# An antibody Fv against the LOB domain of Arabidopsis LOB domain-containing protein 25

The target was the LOB domain of LOB domain-containing protein 25 from Arabidopsis thaliana. The binding site covered its N-terminal segment and part of a nearby helix.

Target sequence: SPCAACKFLRRKCTSDCVFAPYFPPEEPTKFANVHRIFGASNVSKILHEVAPHQREDAVNSLAYEAEARLKDPVYGCVGAISVLQRQVLRLQRELEETNADL

Starting Fv: VH: EVQLVESGGGLVQPGRSLRLSCTASGFTFSEYEMSWVRQAPGKGLEWVAEIRNEEAGYHTEYAESVKGRFTISRDDSKSIVYLQMNSLRTEDTALYYCTRENDSDDSDDRDYYWYMDVWGKGTTVTVSS VL: DIQMTQSPSSVSASVGDRVTITCRASQSSGGPVNWYQQKPGKAPKLLIYANDNLESGVPSRFSGSGSGTDFTLTISSLQPEDFASYFCQQFNFLYYTFGGGTKVEME

Predicted structure:
Amino acid sequence: SPCAACKFLRRKCTSDCVFAPYFPPEEPTKFANVHRIFGASNVSKILHEVAPHQREDAVNSLAYEAEARLKDPVYGCVGAISVLQRQVLRLQRELEETNADL
Amino acid sequence: EVQLVESGGGLVQPGRSLRLSCTASGFTFSEYEMSWVRQAPGKGLEWVAEIRNEEAGYHTEYAESVKGRFTISRDDSKSIVYLQMNSLRTEDTALYYCTRENDSDDSDDRDYYWYMDVWGKGTTVTVSS
Amino acid sequence: DIQMTQSPSSVSASVGDRVTITCRASQSSGGPVNWYQQKPGKAPKLLIYANDNLESGVPSRFSGSGSGTDFTLTISSLQPEDFASYFCQQFNFLYYTFGGGTKVEME
Repeated sequence: SPCAACKFLRRKCTSDCVFAPYFPPEEPTKFANVHRIFGASNVSKILHEVAPHQREDAVNSLAYEAEARLKDPVYGCVGAISVLQRQVLRLQRELEETNADL
Repeated sequence: EVQLVESGGGLVQPGRSLRLSCTASGFTFSEYEMSWVRQAPGKGLEWVAEIRNEEAGYHTEYAESVKGRFTISRDDSKSIVYLQMNSLRTEDTALYYCTRENDSDDSDDRDYYWYMDVWGKGTTVTVSS
Repeated sequence: DIQMTQSPSSVSASVGDRVTITCRASQSSGGPVNWYQQKPGKAPKLLIYANDNLESGVPSRFSGSGSGTDFTLTISSLQPEDFASYFCQQFNFLYYTFGGGTKVEME
């Protein structure tokens, strides 16, 4: 079966498709999100510019960014990072208080 | 029986707006991509717009001749696809067909092929002074 | 941008004749070709998808072939109900493109 990218783009999925290893047909939403935010040509360019062993991490980063932007168009990943930073600070404070009570 | 029924066509003046509806029945509407195709009187077929299903993120595409003026949308809970036509021109005069798209699940060569397997009877839009 | 050139634009034929309609894509990068039949006053109907696959209920006298840029619809023995217009269609990178059509007329 064609990879999710080639199915979305409605083109033949060749053996040298740059998307195929990272966008399996079982994950159609992953490519749809990445395409909506970045576009297929930009993703293809990025994948060709990074080393093959780094491509899976690059795709996962792009997929996370795309999903974050769809949920929060203004801040994207920065919004999610800010929420987590506040949680870390709160938990660190709680841990310090618990240790002080010992 | 799979059916597509278009409505909302009519006579309008240039520069005005019109909204077409296509009501689908007999299939699981939310799983299918949908298109509008038009045919000017005595002319051939021209694809106008497409909307993908939810799995594909409801992605939309438009023919260059209508980009920026037309908007395709869908309501999966009602099984309706819409075409909002703004800034209408005389060259938009046509019979507008709603179509269902399907794919070949023949995986022998690892390809999906897309085609329009169901057509409505169309709704006529006339843009004239 | 793919253009589909369909020929002939019309053909006059008799019942029993073999009719061949061709489509040429402007580039070989496009996908396979679909064929639609449209009778006067009616909506188009899918005949053949992906070059050579007959849609359910389509008679075996219809066949399709082609590759690259050249695609063909053949009606092996024309029947009275086959007088209609025929359109090829290709999908290429997010866009559908139809050929200009071929009208098959009784003569």

Numbering runs sequentially along each chain, and residues without a VH or VL label belong to the target. The site comprised helical residues K7 to L9, P28, T29, A32, H35 and R36, and loop residues S1, P2 and R10 to S15.

All structures and outcomes were computed, not measured by experiment. Each mutant was made from the best design so far, the working design, and compared with it.

## The CDR loops around the target's N-terminal segment

The first mutant changed VH A to Y at position 56, N to D at 102 and Y to F at 112. The alanine had touched F8 and the tyrosine P2 and K7, while the asparagine had no stable partner. The variant was predicted to bind about as well and was not kept. VH Y56 still met F8, and VH F112 added C6 and R11, suggesting that the hydroxyl at 112 was dispensable.

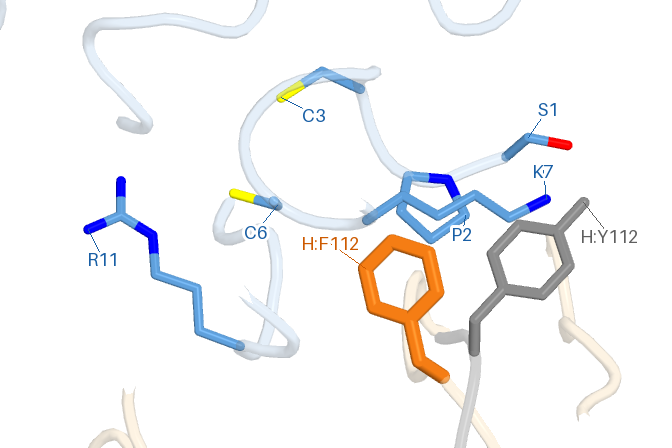
VH Y to F at position 112 near P2, C6, K7 and R11, with the old side chain gray, the new one orange and target residues blue. In every panel, a dashed line is a polar contact in that particular model; the text counts only contacts that most of the models share.

Next came VH R to Y at position 52 and R to S at 110. VH R52 had hydrogen-bonded to the F8 backbone and lain against R10, whereas VH R110 only grazed S1 and P2. Predicted affinity was lower. No reliable pose emerged, but losing the backbone hydrogen bond was a plausible cause.

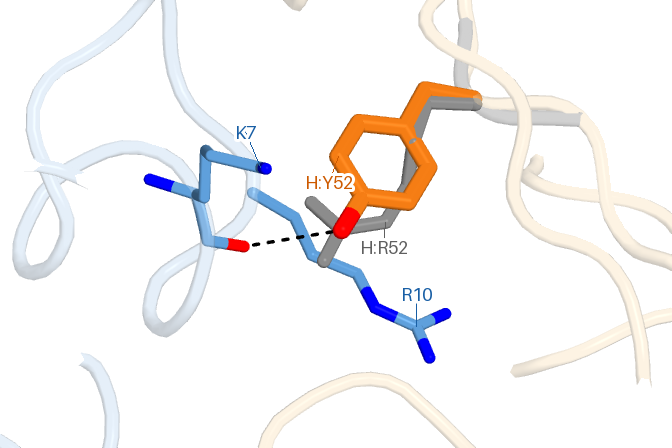
VH R to Y at position 52 near K7 and R10, with the old binder overlaid on the new pose.

VL L to K at position 94 replaced a leucine that brushed F8 and L9. The modelled grip neither tightened nor loosened. The lysine found no lasting partner, and although several VH contacts rearranged, this position appeared peripheral.

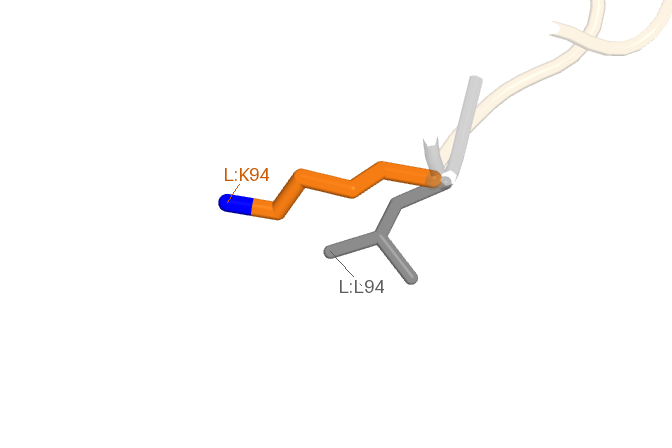
VL L to K at position 94, with the old binder overlaid on the new pose and no target residue close enough to draw.

VH Y to R at position 112 removed the ring lying against P2 and K7. In silico, this probably lowered affinity. The mutant could not be placed with confidence; a positive charge may have been unwelcome beside K7.

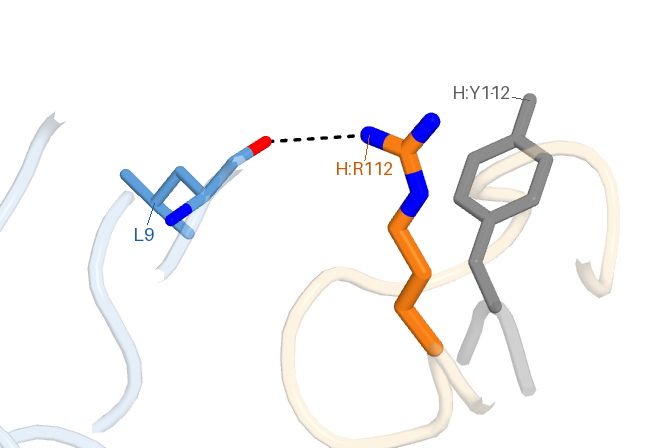
VH Y to R at position 112 near L9, with the old binder overlaid on the new pose.

VH R to E at position 110 was paired with VL F to G at 93. The arginine had skimmed S1 and P2, and the phenylalanine had rested on L9. The pair had a roughly neutral influence on predicted binding. The pose shifted, and VH E110 met K12 and formed a backbone hydrogen bond with C13. Weakened packing on L9 and lost VH contacts with F8 and P28 may have offset those gains.

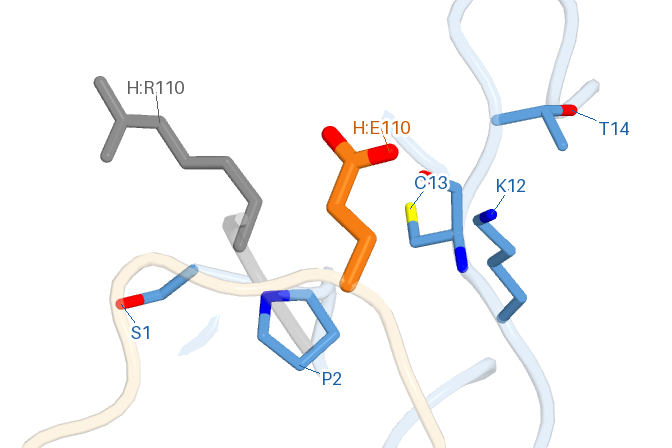
VH R to E at position 110, with S1, P2, K12, C13 and T14.

## The pocket around target R10

VH E to D at position 50, VH W to Q at 114 and VL F to W at 91 all altered neighbors of R10. The glutamate had formed a salt bridge with it, and both rings had flanked it, the tryptophan also reaching K7. This variant was predicted to bind worse. Its placement was uncertain, though reshaping so much of the pocket likely spoiled the fit.

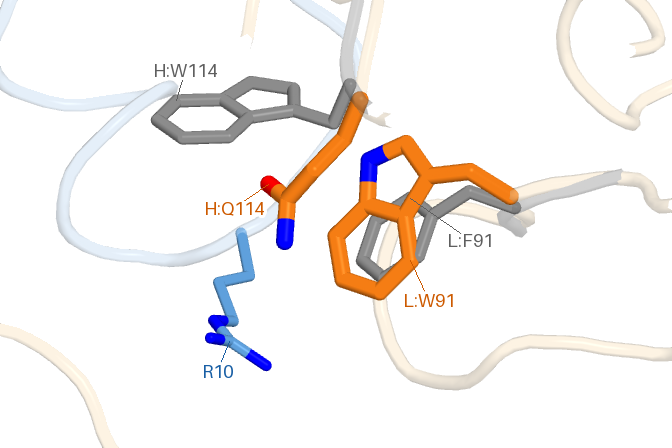
VH W to Q at position 114 and VL F to W at 91 near R10, with the old binder overlaid on the new pose.

Another mutant combined VH R to E at position 52 with VL F to L at 91 and F to P at 93. The old residues had engaged the F8 backbone, R10 and L9. Computed affinity fell, and no dependable structure explained why. Both replacements of VH R52 had now accompanied a loss, although neither was tested alone.

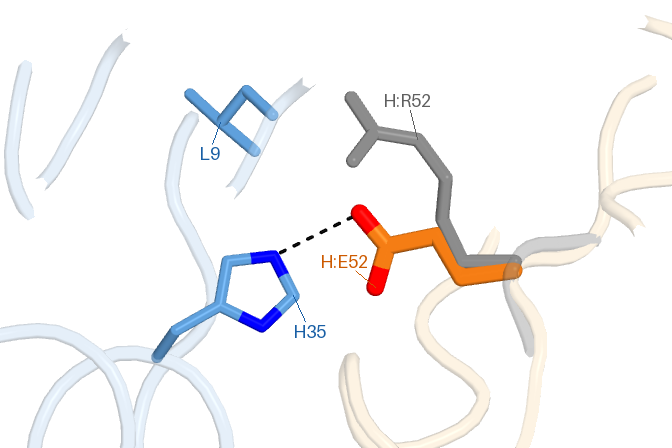
VH R to E at position 52 near L9 and H35, with the old binder overlaid on the new pose.

VH E to Q at position 101 neutralized another salt-bridge partner of R10. The predicted grip loosened. The new contacts could not be established, but glutamine is nearly the size of glutamate, which pointed to the lost charge. The starting Fv remained the working design.

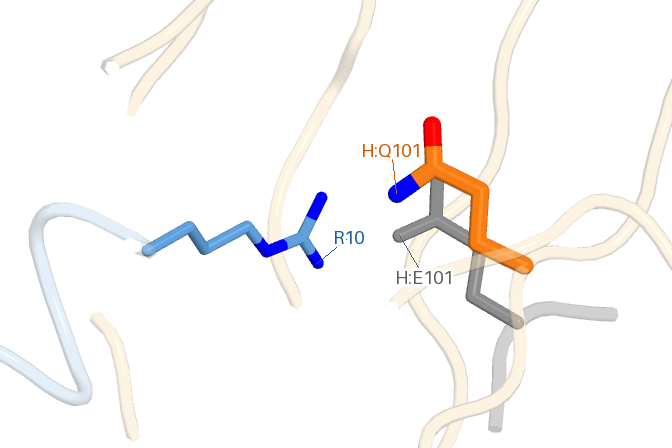
VH E to Q at position 101 beside R10.

## CDR-H3 and its neighbors along target S1 to C13

The next mutant changed VH A to Y at position 56, D to E at 105 and D to Y at 111. VH A56 had touched F8, VH D105 had no regular contact, and VH D111 had a salt bridge with K12. In silico, affinity rose, and this became the working design.

VH Y56 spanned K7, F8 and P28, the longer VH E105 hydrogen-bonded to S1 and touched P2, and VH Y111 lay along R11 and K12. Broader coverage plausibly outweighed the lost salt bridge, but no single mutation could be credited.

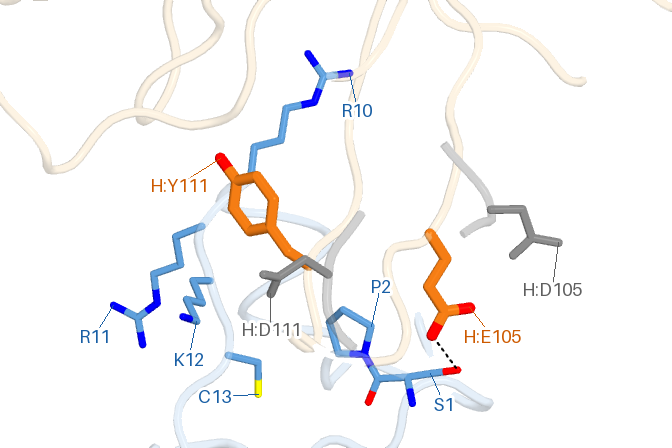
VH D to Y at position 111 and D to E at 105, with S1, P2 and R10 to C13.

VH E to D at position 101, Y to F at 112 and W to Y at 114 followed. The glutamate had paired with R10, and the rings had covered P2, K7 and R10. The predicted influence on binding was neutral, and the mutant was set aside. VH F112 kept its contacts, VH Y114 retained only R10, and VH D101 lost the salt bridge. Nearby negative charge may have sufficed, or new hydrogen bonds to K7 and T14 may have compensated.

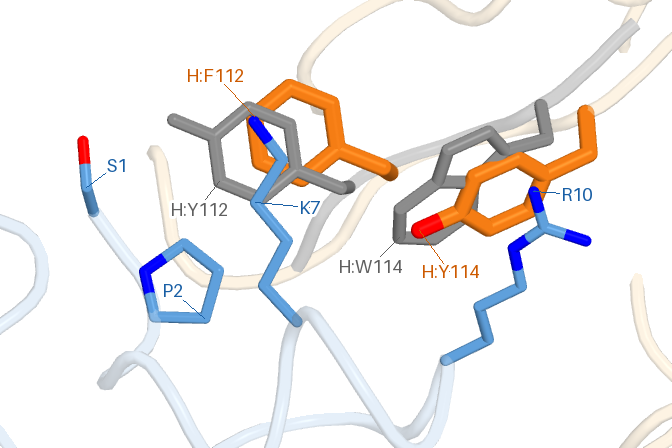
VH Y to F at position 112 and W to Y at 114, with S1, P2, K7 and R10.

VH E to W at position 33 came with VL F to P at 93. Both old residues had only brushed R10, the phenylalanine also grazing L9. The variant was predicted to bind far better and became the working design. VH W33 settled against R10, while VL P93 stayed marginal. An indole suits arginine's flat, charged end, and proline may have stiffened CDR-L3, but their contributions were not separated.

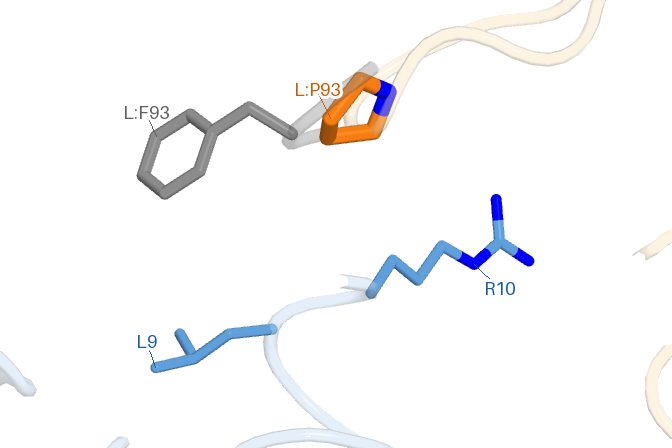
VL F to P at position 93 near L9 and R10.

VH Y to K at position 112 replaced the ring covering P2 and K7. Predicted affinity was far lower, and no trustworthy pose was found. As with arginine, the likely cause was lost aromatic packing together with a positive charge near K7.

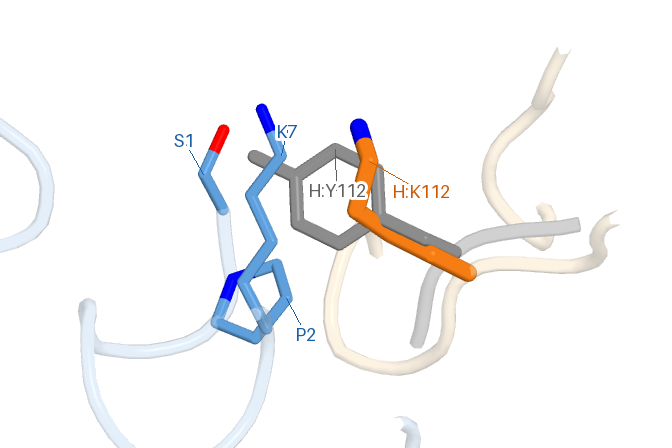
VH Y to K at position 112, with S1, P2 and K7.

Then came VH E to Y at position 105, VH R to E at 110 and VL P to G at 93. The glutamate had hydrogen-bonded to S1, the arginine by now met K12 and the C13 backbone, and the proline skimmed L9 and R10. The modelled grip loosened. VH Y105 and VH E110 still touched the target but lacked those hydrogen bonds. That loss, or a more flexible CDR-L3, could have been responsible.

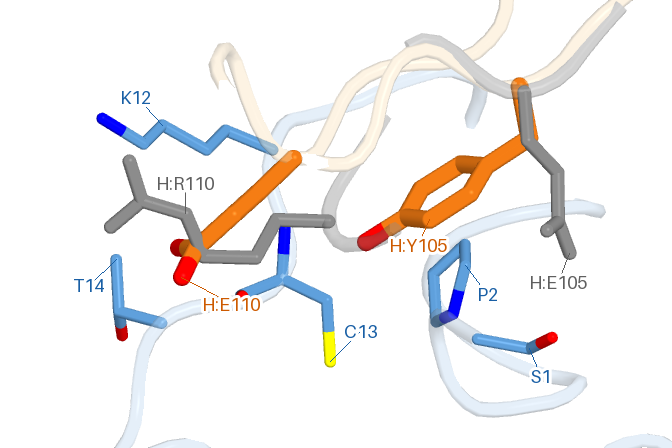
VH R to E at position 110 and E to Y at 105, with S1, P2, K12, C13 and T14.

## The target helices and the VL side of the pocket

VH H to Y at position 59, VH D to W at 109 and VL Y to E at 96 were tried together. The histidine had rested on F8, the aspartate had grazed S1 and P2, and the tyrosine now lightly touched R10. In silico, affinity was essentially unchanged, and the mutations were dropped. VH Y59 added H35, VH W109 remained marginal, and VL E96 formed a salt bridge with R10. A lost backbone hydrogen bond between VH E55 and T29 may have cancelled the gains.

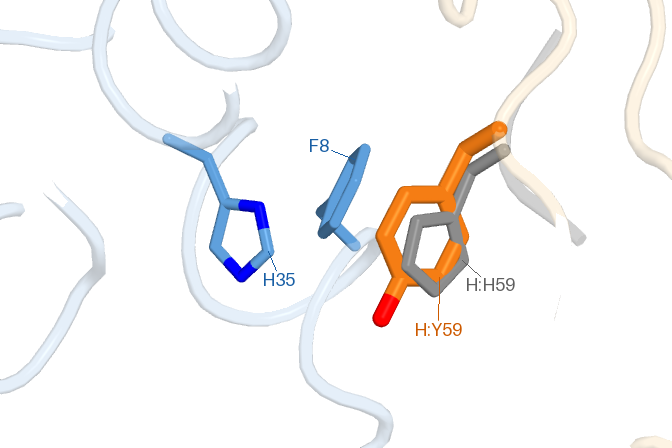
VH H to Y at position 59, with F8 and H35.

VL F to L at position 91, now alone, replaced a ring bordering R10. It slightly favored predicted binding and entered the working design. Leucine also lay against R10, so the contacts did not explain the gain.

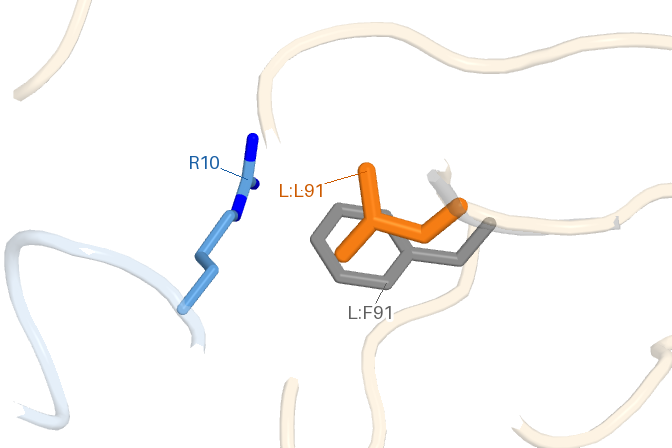
VL F to L at position 91 beside R10.

A further mutant changed VH G to M at position 57, Y to W at 112 and W to N at 114. The glycine had skimmed A32 and R36, and the rings had covered P2, K7 and R10. It was predicted to bind far worse. VH M57 engaged A32 and R36, but VH W112 lost P2, VH N114 lost K7, and the salt bridge from VH E101 to R10 disappeared. Disturbed CDR-H3 packing was a likely cause, though replacing the glycine could also have strained CDR-H2.

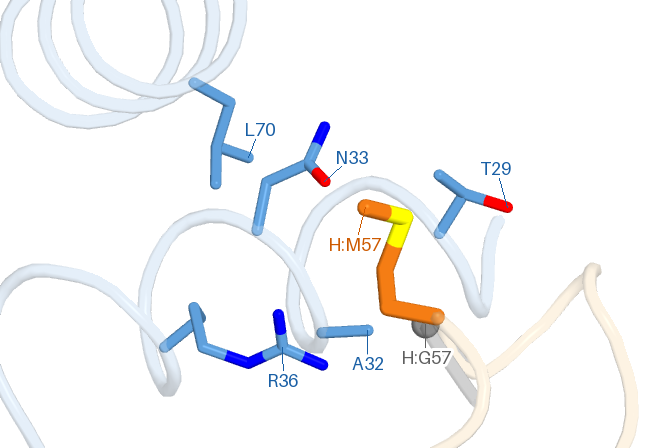
VH G to M at position 57, with T29, A32, N33, R36 and L70.

## The whole interface

The best design carried VH W33, Y56, E105 and Y111 with VL L91 and P93. It was predicted to bind far better than the start, with moderate confidence in its modelled interface.

Final Fv: VH: EVQLVESGGGLVQPGRSLRLSCTASGFTFSEYWMSWVRQAPGKGLEWVAEIRNEEYGYHTEYAESVKGRFTISRDDSKSIVYLQMNSLRTEDTALYYCTRENDSEDSDDRYYYWYMDVWGKGTTVTVSS VL: DIQMTQSPSSVSASVGDRVTITCRASQSSGGPVNWYQQKPGKAPKLLIYANDNLESGVPSRFSGSGSGTDFTLTISSLQPEDFASYFCQQLNPLYYTFGGGTKVEME

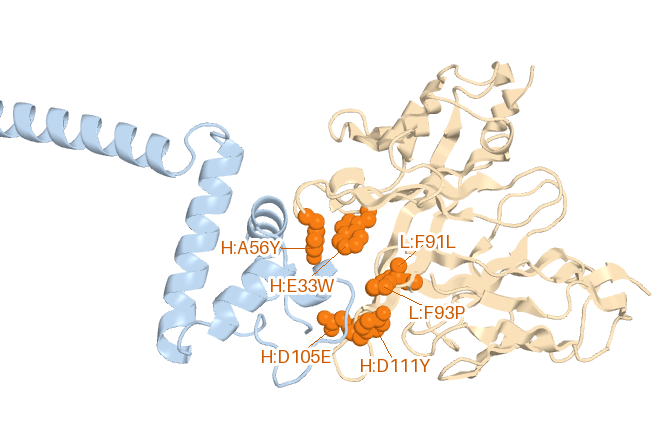
The final complex, with the target pale blue, the binder pale orange and side chains that differ from the start as orange spheres.

The predictions favored enclosing target R10 with acids at VH 50 and 101, aromatic rings at VH 33 and 114, and a hydrophobic residue at VL 91, where leucine slightly outdid phenylalanine. They also favored tyrosine or phenylalanine at VH 112 against P2 and K7, and apparently arginine at VH 52 for the F8 backbone. Tyrosines at VH 56 and 111, glutamate at VH 105 and proline at VL 93 were supported only in combinations, as was VH W33.

The clearest changes to avoid were a positive side chain at VH 112 and loss of charge at VH 101. Small polar replacements for VH W114 were also suspect, although never isolated. Extra contacts alone did not reliably raise predicted affinity, since they often came with losses elsewhere.